Fitting a minibinder to the helices of FliH

How does a small protein hold on to a surface that is partly greasy and partly charged? That is the problem posed by this site on the flagellar assembly protein FliH from Terriglobia. Its helices display leucine, isoleucine, valine and phenylalanine, which favor burial, alongside acids and bases that need water or a polar partner.

Our target: MAEALRAFAQKTNEYYSRAEIELVHLALAIAAKILHREAQVDRMLVAALVKVAMEKLQHGTTATVRVRPEEVGDWNRYFEGNANREIRLEVKADPLVEAHNCILETELGTTELGLDAQLKEIEQGFFDLLAQRPDQK

Our starting binder, 79 residues long: SPLVIAAAIAIIGSALTILLRALAERGGERGSEERRRRLKEEAEQIDRLFDKAKERLTNPELREFLEREQRQLREAMRQ

A model of the two together, with the target as the first chain:
């Protein structure tokens, strides 16, 4: 009797823990759907995100943004109209880059930017916080 | 559970912060002001949910995380 009750309690706790993780993944999927839908309506949404990210760079920094070949013209036009005179930006084609993503290269290093990269940062940050603390209800 | 609710609010708030910042940079494009206005209304609702979620948390690290995410959202709404 007591062993069966302990086993039942253990299984129940395991079920609730899995349900919580699944609910977090659902929230991430909803966020992803929202972000990707806005990117479908506004083709230059990702370029605007890169512009925001570049505002944190030091003056005189040279940056290269790699995008899909068919997007290069649109990106050049966008940054021509929205030039940051303190950052030198060059747009290059890269057929290996996926849609809605880009690769930013600076003297500090190379990083992937775009909607999927932002979502990955949100996911990683949240699960890192969960791993560092005891479960508190 | 309070933890799961806080996580969902933070995740949705982060997505709204990203969109509000991007749409602020897209000013002048047709329809962007209407979309930004609607997102600000949603962000105000999420901001109130942040306040309620923080009231139910006892973990100071998680509460600080929510305060940081809420501050980012409020800054994005002001842009």

The binder lays its first helix along the site, with further contacts from the following loop and helices 2 and 3. Each variant mutates the incumbent, the best design so far. All structures and effects here are computed, and none has been confirmed by experiment.

1. In terms of binding the target, R63K presumably leaves the binder on par with the incumbent. Neither side chain makes a lasting target contact from this spot in helix 3, and the positive charge is conserved. We keep R63.

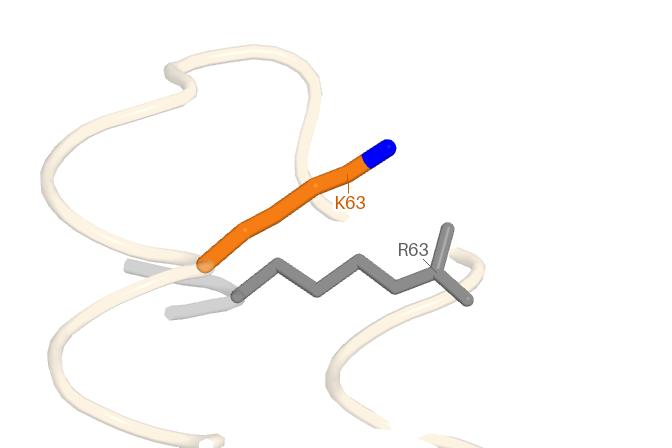
The binder's R63K, with the old side chain gray and the new one orange; target residues, blue in these close-ups, are too distant to appear here. These views use one predicted model apiece and draw its polar contacts as dashes; the text counts only contacts that most of the models share.

2. Benchmarked against the incumbent, the R35Y variant ranks lower for predicted binding. In helix 2, the arginine forms salt bridges with the target's E38 and D42. The tyrosine variant cannot be docked with confidence, so we can only infer that a rigid, neutral ring suits this acidic patch poorly. R35 stays.

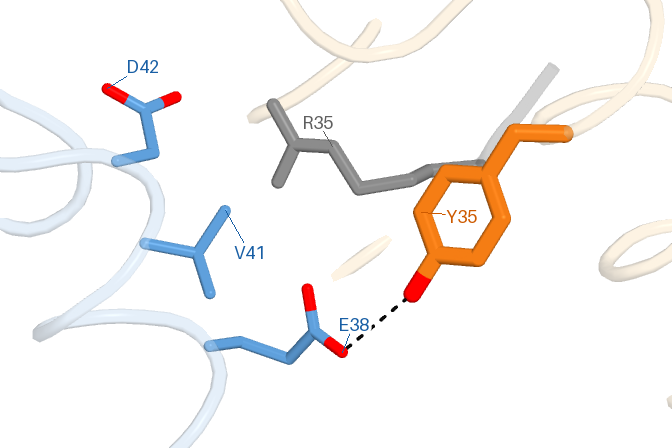
R35Y beside target residues E38, V41 and D42.

3. The E69D variant is predicted to be a stronger binder than the incumbent. The glutamate in helix 3 has no consistent target contact, and the shorter aspartate only grazes the target's F126. Meanwhile, the binder's A10 and I11 pick up packing against that same ring, so the benefit may be indirect, through better seating of helix 1. This becomes our incumbent.

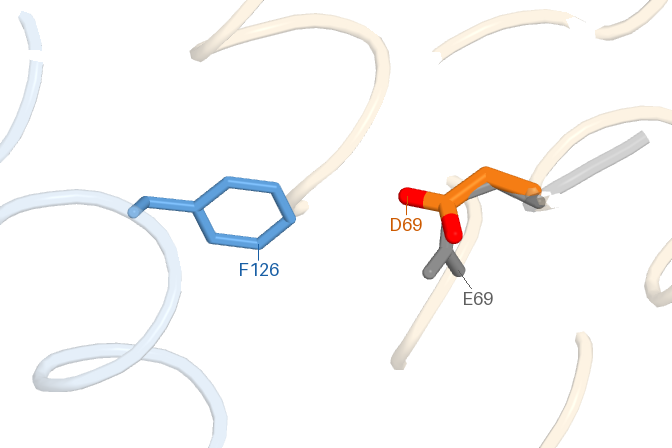
E69D beside target residue F126.

4. Taken on its own, F65D appears binding-neutral in the prediction. The phenylalanine in helix 3 rests on the target's F126 and L129, whereas aspartate holds no contact, and the binder's I18 also loses the target's L35. The contacts do not explain why these losses cost so little. We retain F65.

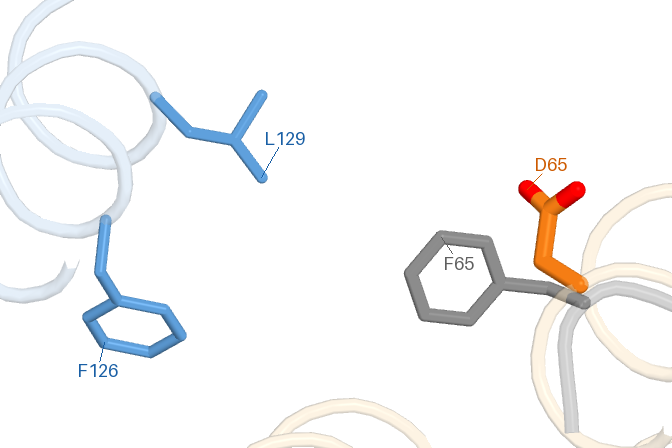
F65D beside target residues F126 and L129.

5. The modelled interaction made by the L16T variant loses strength against the incumbent. This leucine in helix 1 has no regular target contact at this stage, and the variant has no reliable placement, so contacts offer no explanation. Threonine is less comfortable in a helix than leucine, which might matter. L16 remains.

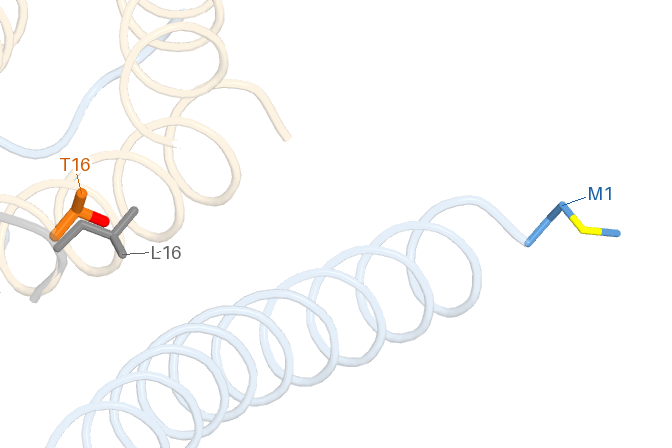
L16T beside target residue M1.

6. For binding the target, V4H presumably makes the binder superior to the incumbent. Near the start of helix 1, valine packs against the target's E20 and L23, while histidine packs against E20 alone. A larger, polar ring may be a better neighbor for glutamate, though the contacts themselves show no gain. We carry H4 forward.

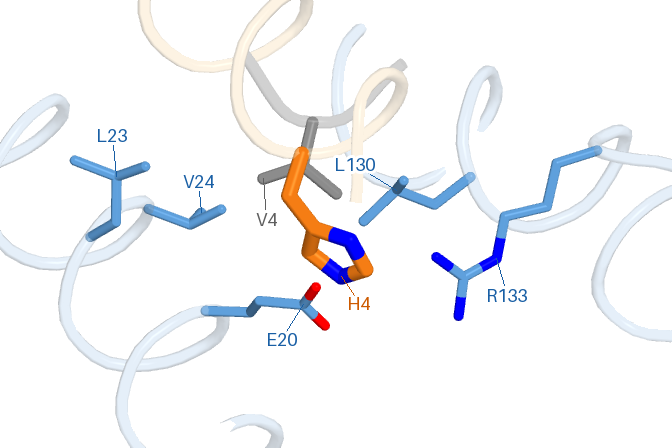
V4H beside target residues E20, L23, V24, L130 and R133.

7. Set against the incumbent, the A7V variant ranks higher for computed binding. One turn further along helix 1, alanine only brushes the target's F126, but valine reaches V24, F126 and L130 on the target. Its extra methyl groups seem to fill a hydrophobic hollow that alanine leaves open. V7 joins the incumbent.

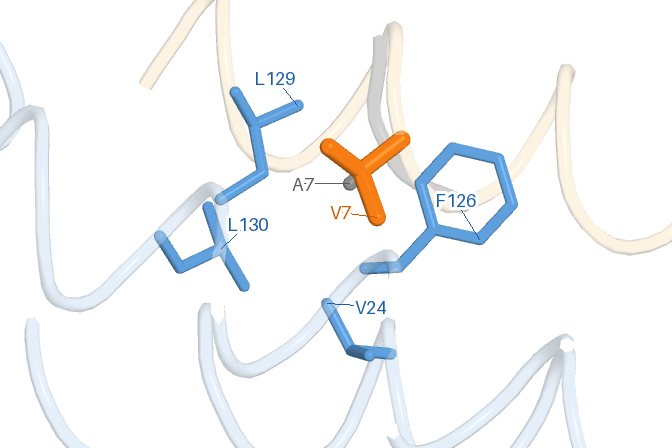
A7V beside target residues V24, F126, L129 and L130.

8. The R35Q variant is expected to bind no differently from the incumbent. Arginine's salt bridges to the target's E38 and D42 give way to packing on E38 and hydrogen bonds to its side chain and backbone. A flexible hydrogen-bond donor can apparently stand in for the charge, as the stiffer tyrosine could not. With nothing gained, we keep R35.

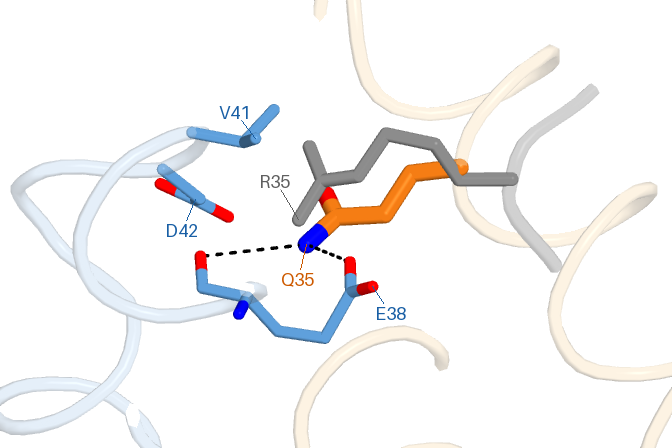
R35Q beside target residues E38, V41 and D42.

9. By itself, A22S appears to disfavor predicted binding heavily. Late in helix 1, alanine sits against the target's L49. Serine contacts the target's L45 instead, as does the binder's L23. The likely cost is a hydroxyl placed among leucines, which offer it no side-chain hydrogen bond. A22 stays.

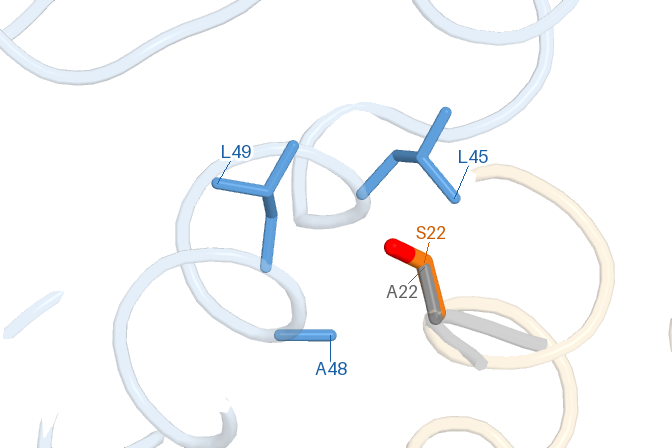
A22S beside target residues L45, A48 and L49.

10. The interaction made by the E25L variant is predicted to lose strength against the incumbent. At the end of helix 1, glutamate packs on the target's A48, K51 and V52 and forms a salt bridge with K51, but lies close to the like-charged E55. Leucine keeps only A48 and V52, while the binder's T58 gains a hydrogen bond to the backbone of the target's K137. Removing the repulsion seemingly does not pay for having no charge pair at all. We set it aside.

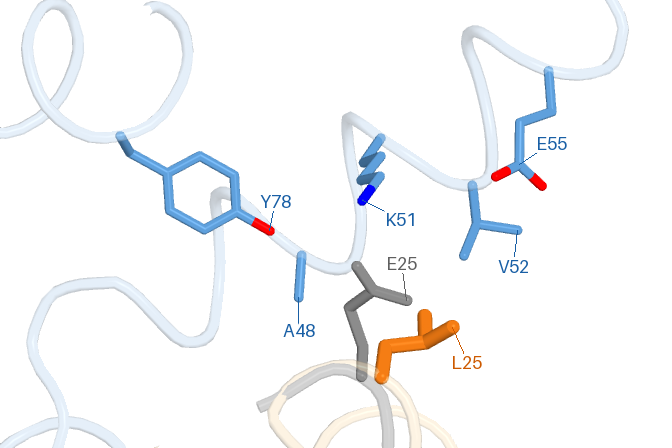
E25L beside target residues A48, K51, V52, E55 and Y78.

11. As far as binding goes, A15L presumably makes the binder far inferior to the incumbent. In the middle of helix 1, alanine nestles against the target's A31 and L35. With leucine, no convincing complex emerges. The helices probably approach too closely here to admit a large side chain, so A15 remains.

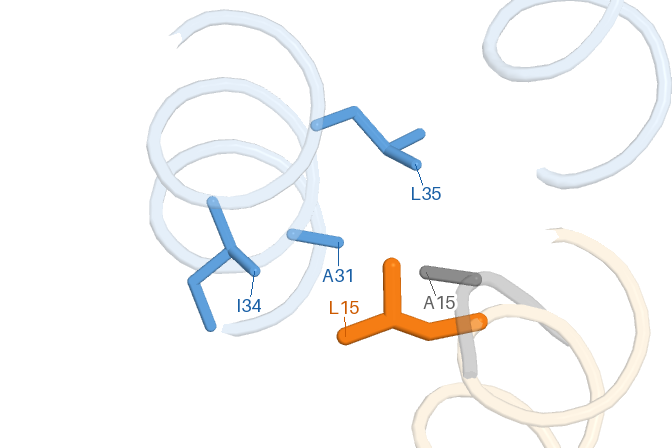
A15L beside target residues A31, I34 and L35.

12. Compared with the incumbent, the H4N variant ranks far lower for predicted binding. Histidine by now packs on the target's E20, V24 and L130, and asparagine retains only E20. The binder's E61 loses a salt bridge to the target's R133, its L62 moves from R133 to the target's L129, and its T58 gains a hydrogen bond to the backbone of target K137. Since both valine and asparagine fall short, the ring's combination of size and polarity may be what counts. H4 stays.

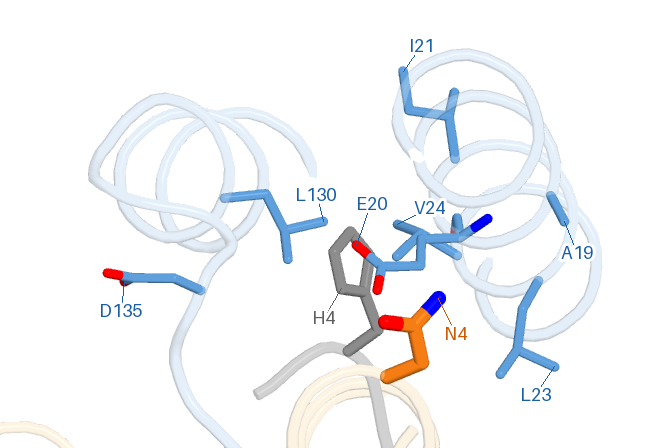
H4N beside target residues including E20, V24 and L130.

13. The E25R variant is modelled as a stronger binder than the incumbent. Arginine gives up glutamate's salt bridge to the target's K51 and forms one with E55, previously a like-charged neighbor. It still packs on the target's K51 and V52, and its backbone hydrogen-bonds to the target's Y78, although the binder's I18 loses target L49. Leucine only removed the repulsion, whereas arginine turns it into attraction, which plausibly explains the difference. We adopt R25.

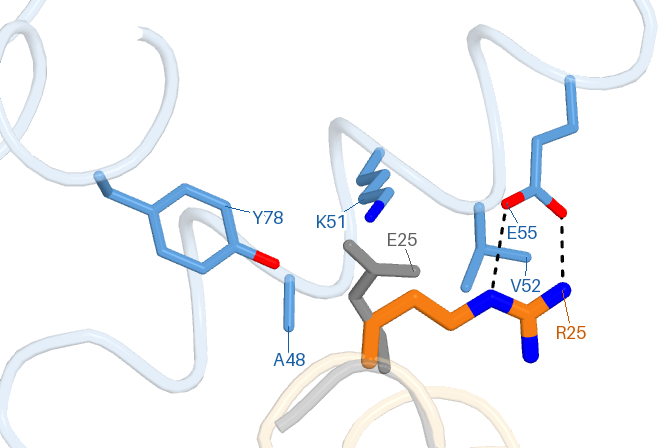
E25R beside target residues A48, K51, V52, E55 and Y78.

14. Considered alone, I18F appears strongly unfavorable for computed binding. Isoleucine in helix 1 touches the target's Q118, and phenylalanine adds L35, L49 and L115. But the binder's V7 loses the target's V24, and R25 loses both its packing on target K51 and its bridge to E55. The ring may act as a wedge, gaining local contact while loosening both ends of the helix. We keep I18.

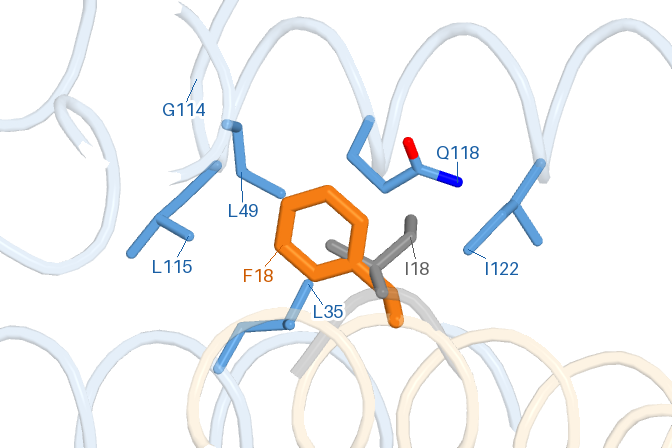
I18F beside target residues including L35, L49, L115 and Q118.

15. The predicted interaction made by the R35P variant loses a great deal of strength against the incumbent. Arginine bridges to the target's E38 and D42 and packs on V41, while proline scarcely reaches E38. The binder's V7 also loses the target's V24. Unlike glutamine, proline donates no hydrogen bond, and it probably distorts helix 2 as well. R35 stays.

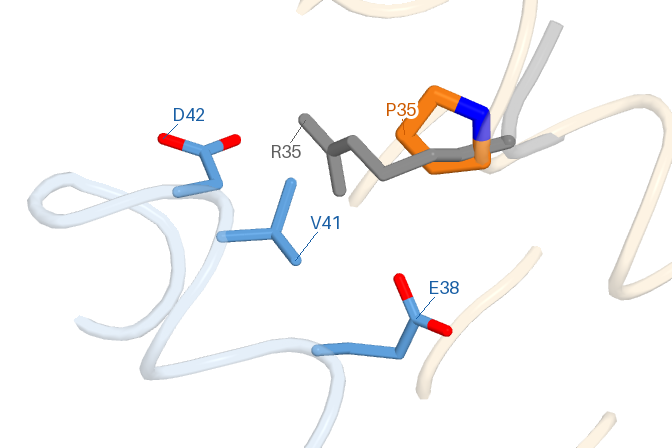
R35P beside target residues E38, V41 and D42.

16. In terms of binding, L62Q presumably leaves the binder much inferior to the incumbent. Leucine in helix 3 lies against the target's R133, whose long stem offers nonpolar surface, and glutamine keeps no stable contact. That lost packing may be only part of so large a drop, since leucine could also support the binder's fold. We retain L62.

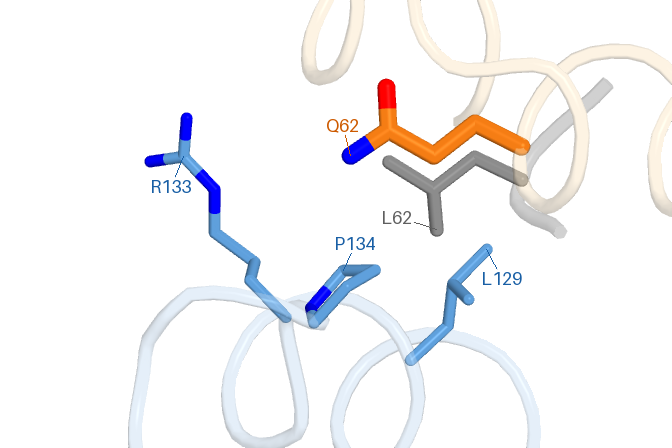
L62Q beside target residues L129, R133 and P134.

17. Benchmarked against the incumbent, the I11A variant ranks far lower for expected binding. From helix 1, isoleucine spans the target's A27, L28, I122 and F126. Alanine meets only A27 and I30, and the binder shifts. Its S1 and H4 leave the target's E20 and its L3 leaves L130, with L3 and H4 settling on target L23 and V7 on target A27. Isoleucine thus seems to anchor the whole helix, and it stays.

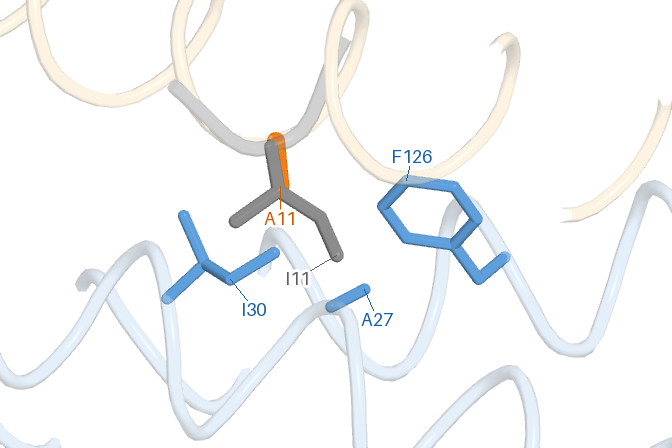
I11A beside target residues A27, I30 and F126, with the old binder laid onto the new pose.

18. The R26M variant is predicted to be a weaker binder than the incumbent. In the loop after helix 1, arginine packs on the target's D42, M44 and A48 and forms a salt bridge with D42. Methionine packs on the target's D42, L45 and A48, but cannot pair with the acid, which likely accounts for the decline. R26 remains.

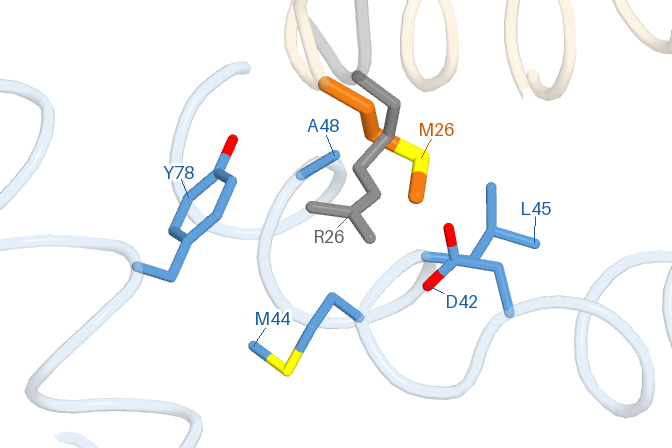
R26M beside target residues D42, M44, L45, A48 and Y78.

The best design is therefore the variant from step 13, V4H+A7V+E25R+E69D. Its predicted binding ranks far above that of the starting binder, and its interface is modelled with confidence.

Our final binder: SPLHIAVAIAIIGSALTILLRALARRGGERGSEERRRRLKEEAEQIDRLFDKAKERLTNPELREFLERDQRQLREAMRQ

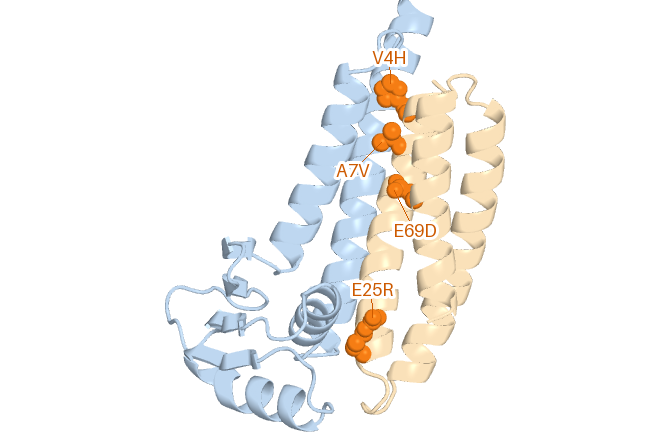
The final complex, with the target pale blue, the binder pale orange and the side chains that differ from the start shown as orange spheres.

So what does this target want? The predictions favor a helix whose nonpolar side chains are sized to fit. The binder's V7 and I11 fill the region around the target's F126, A15 and A22 suit small hydrophobic spaces, and position 18 prefers isoleucine to an aromatic ring. Histidine is the best residue tried at position 4, beside the target's E20. In helix 3, the predictions favor L62 and D69, the latter perhaps indirectly, and tolerate changes at 63 and 65.

Around the target's acids, they favor the binder's R25 facing E55, R26 facing D42, and a flexible donor, arginine or glutamine, at position 35 near E38. They argue against extra bulk at 15 or 18, trimming 11, polar replacements at 16, 22 or 62, asparagine at 4, nonpolar replacements at 25 or 26, and tyrosine or proline at 35.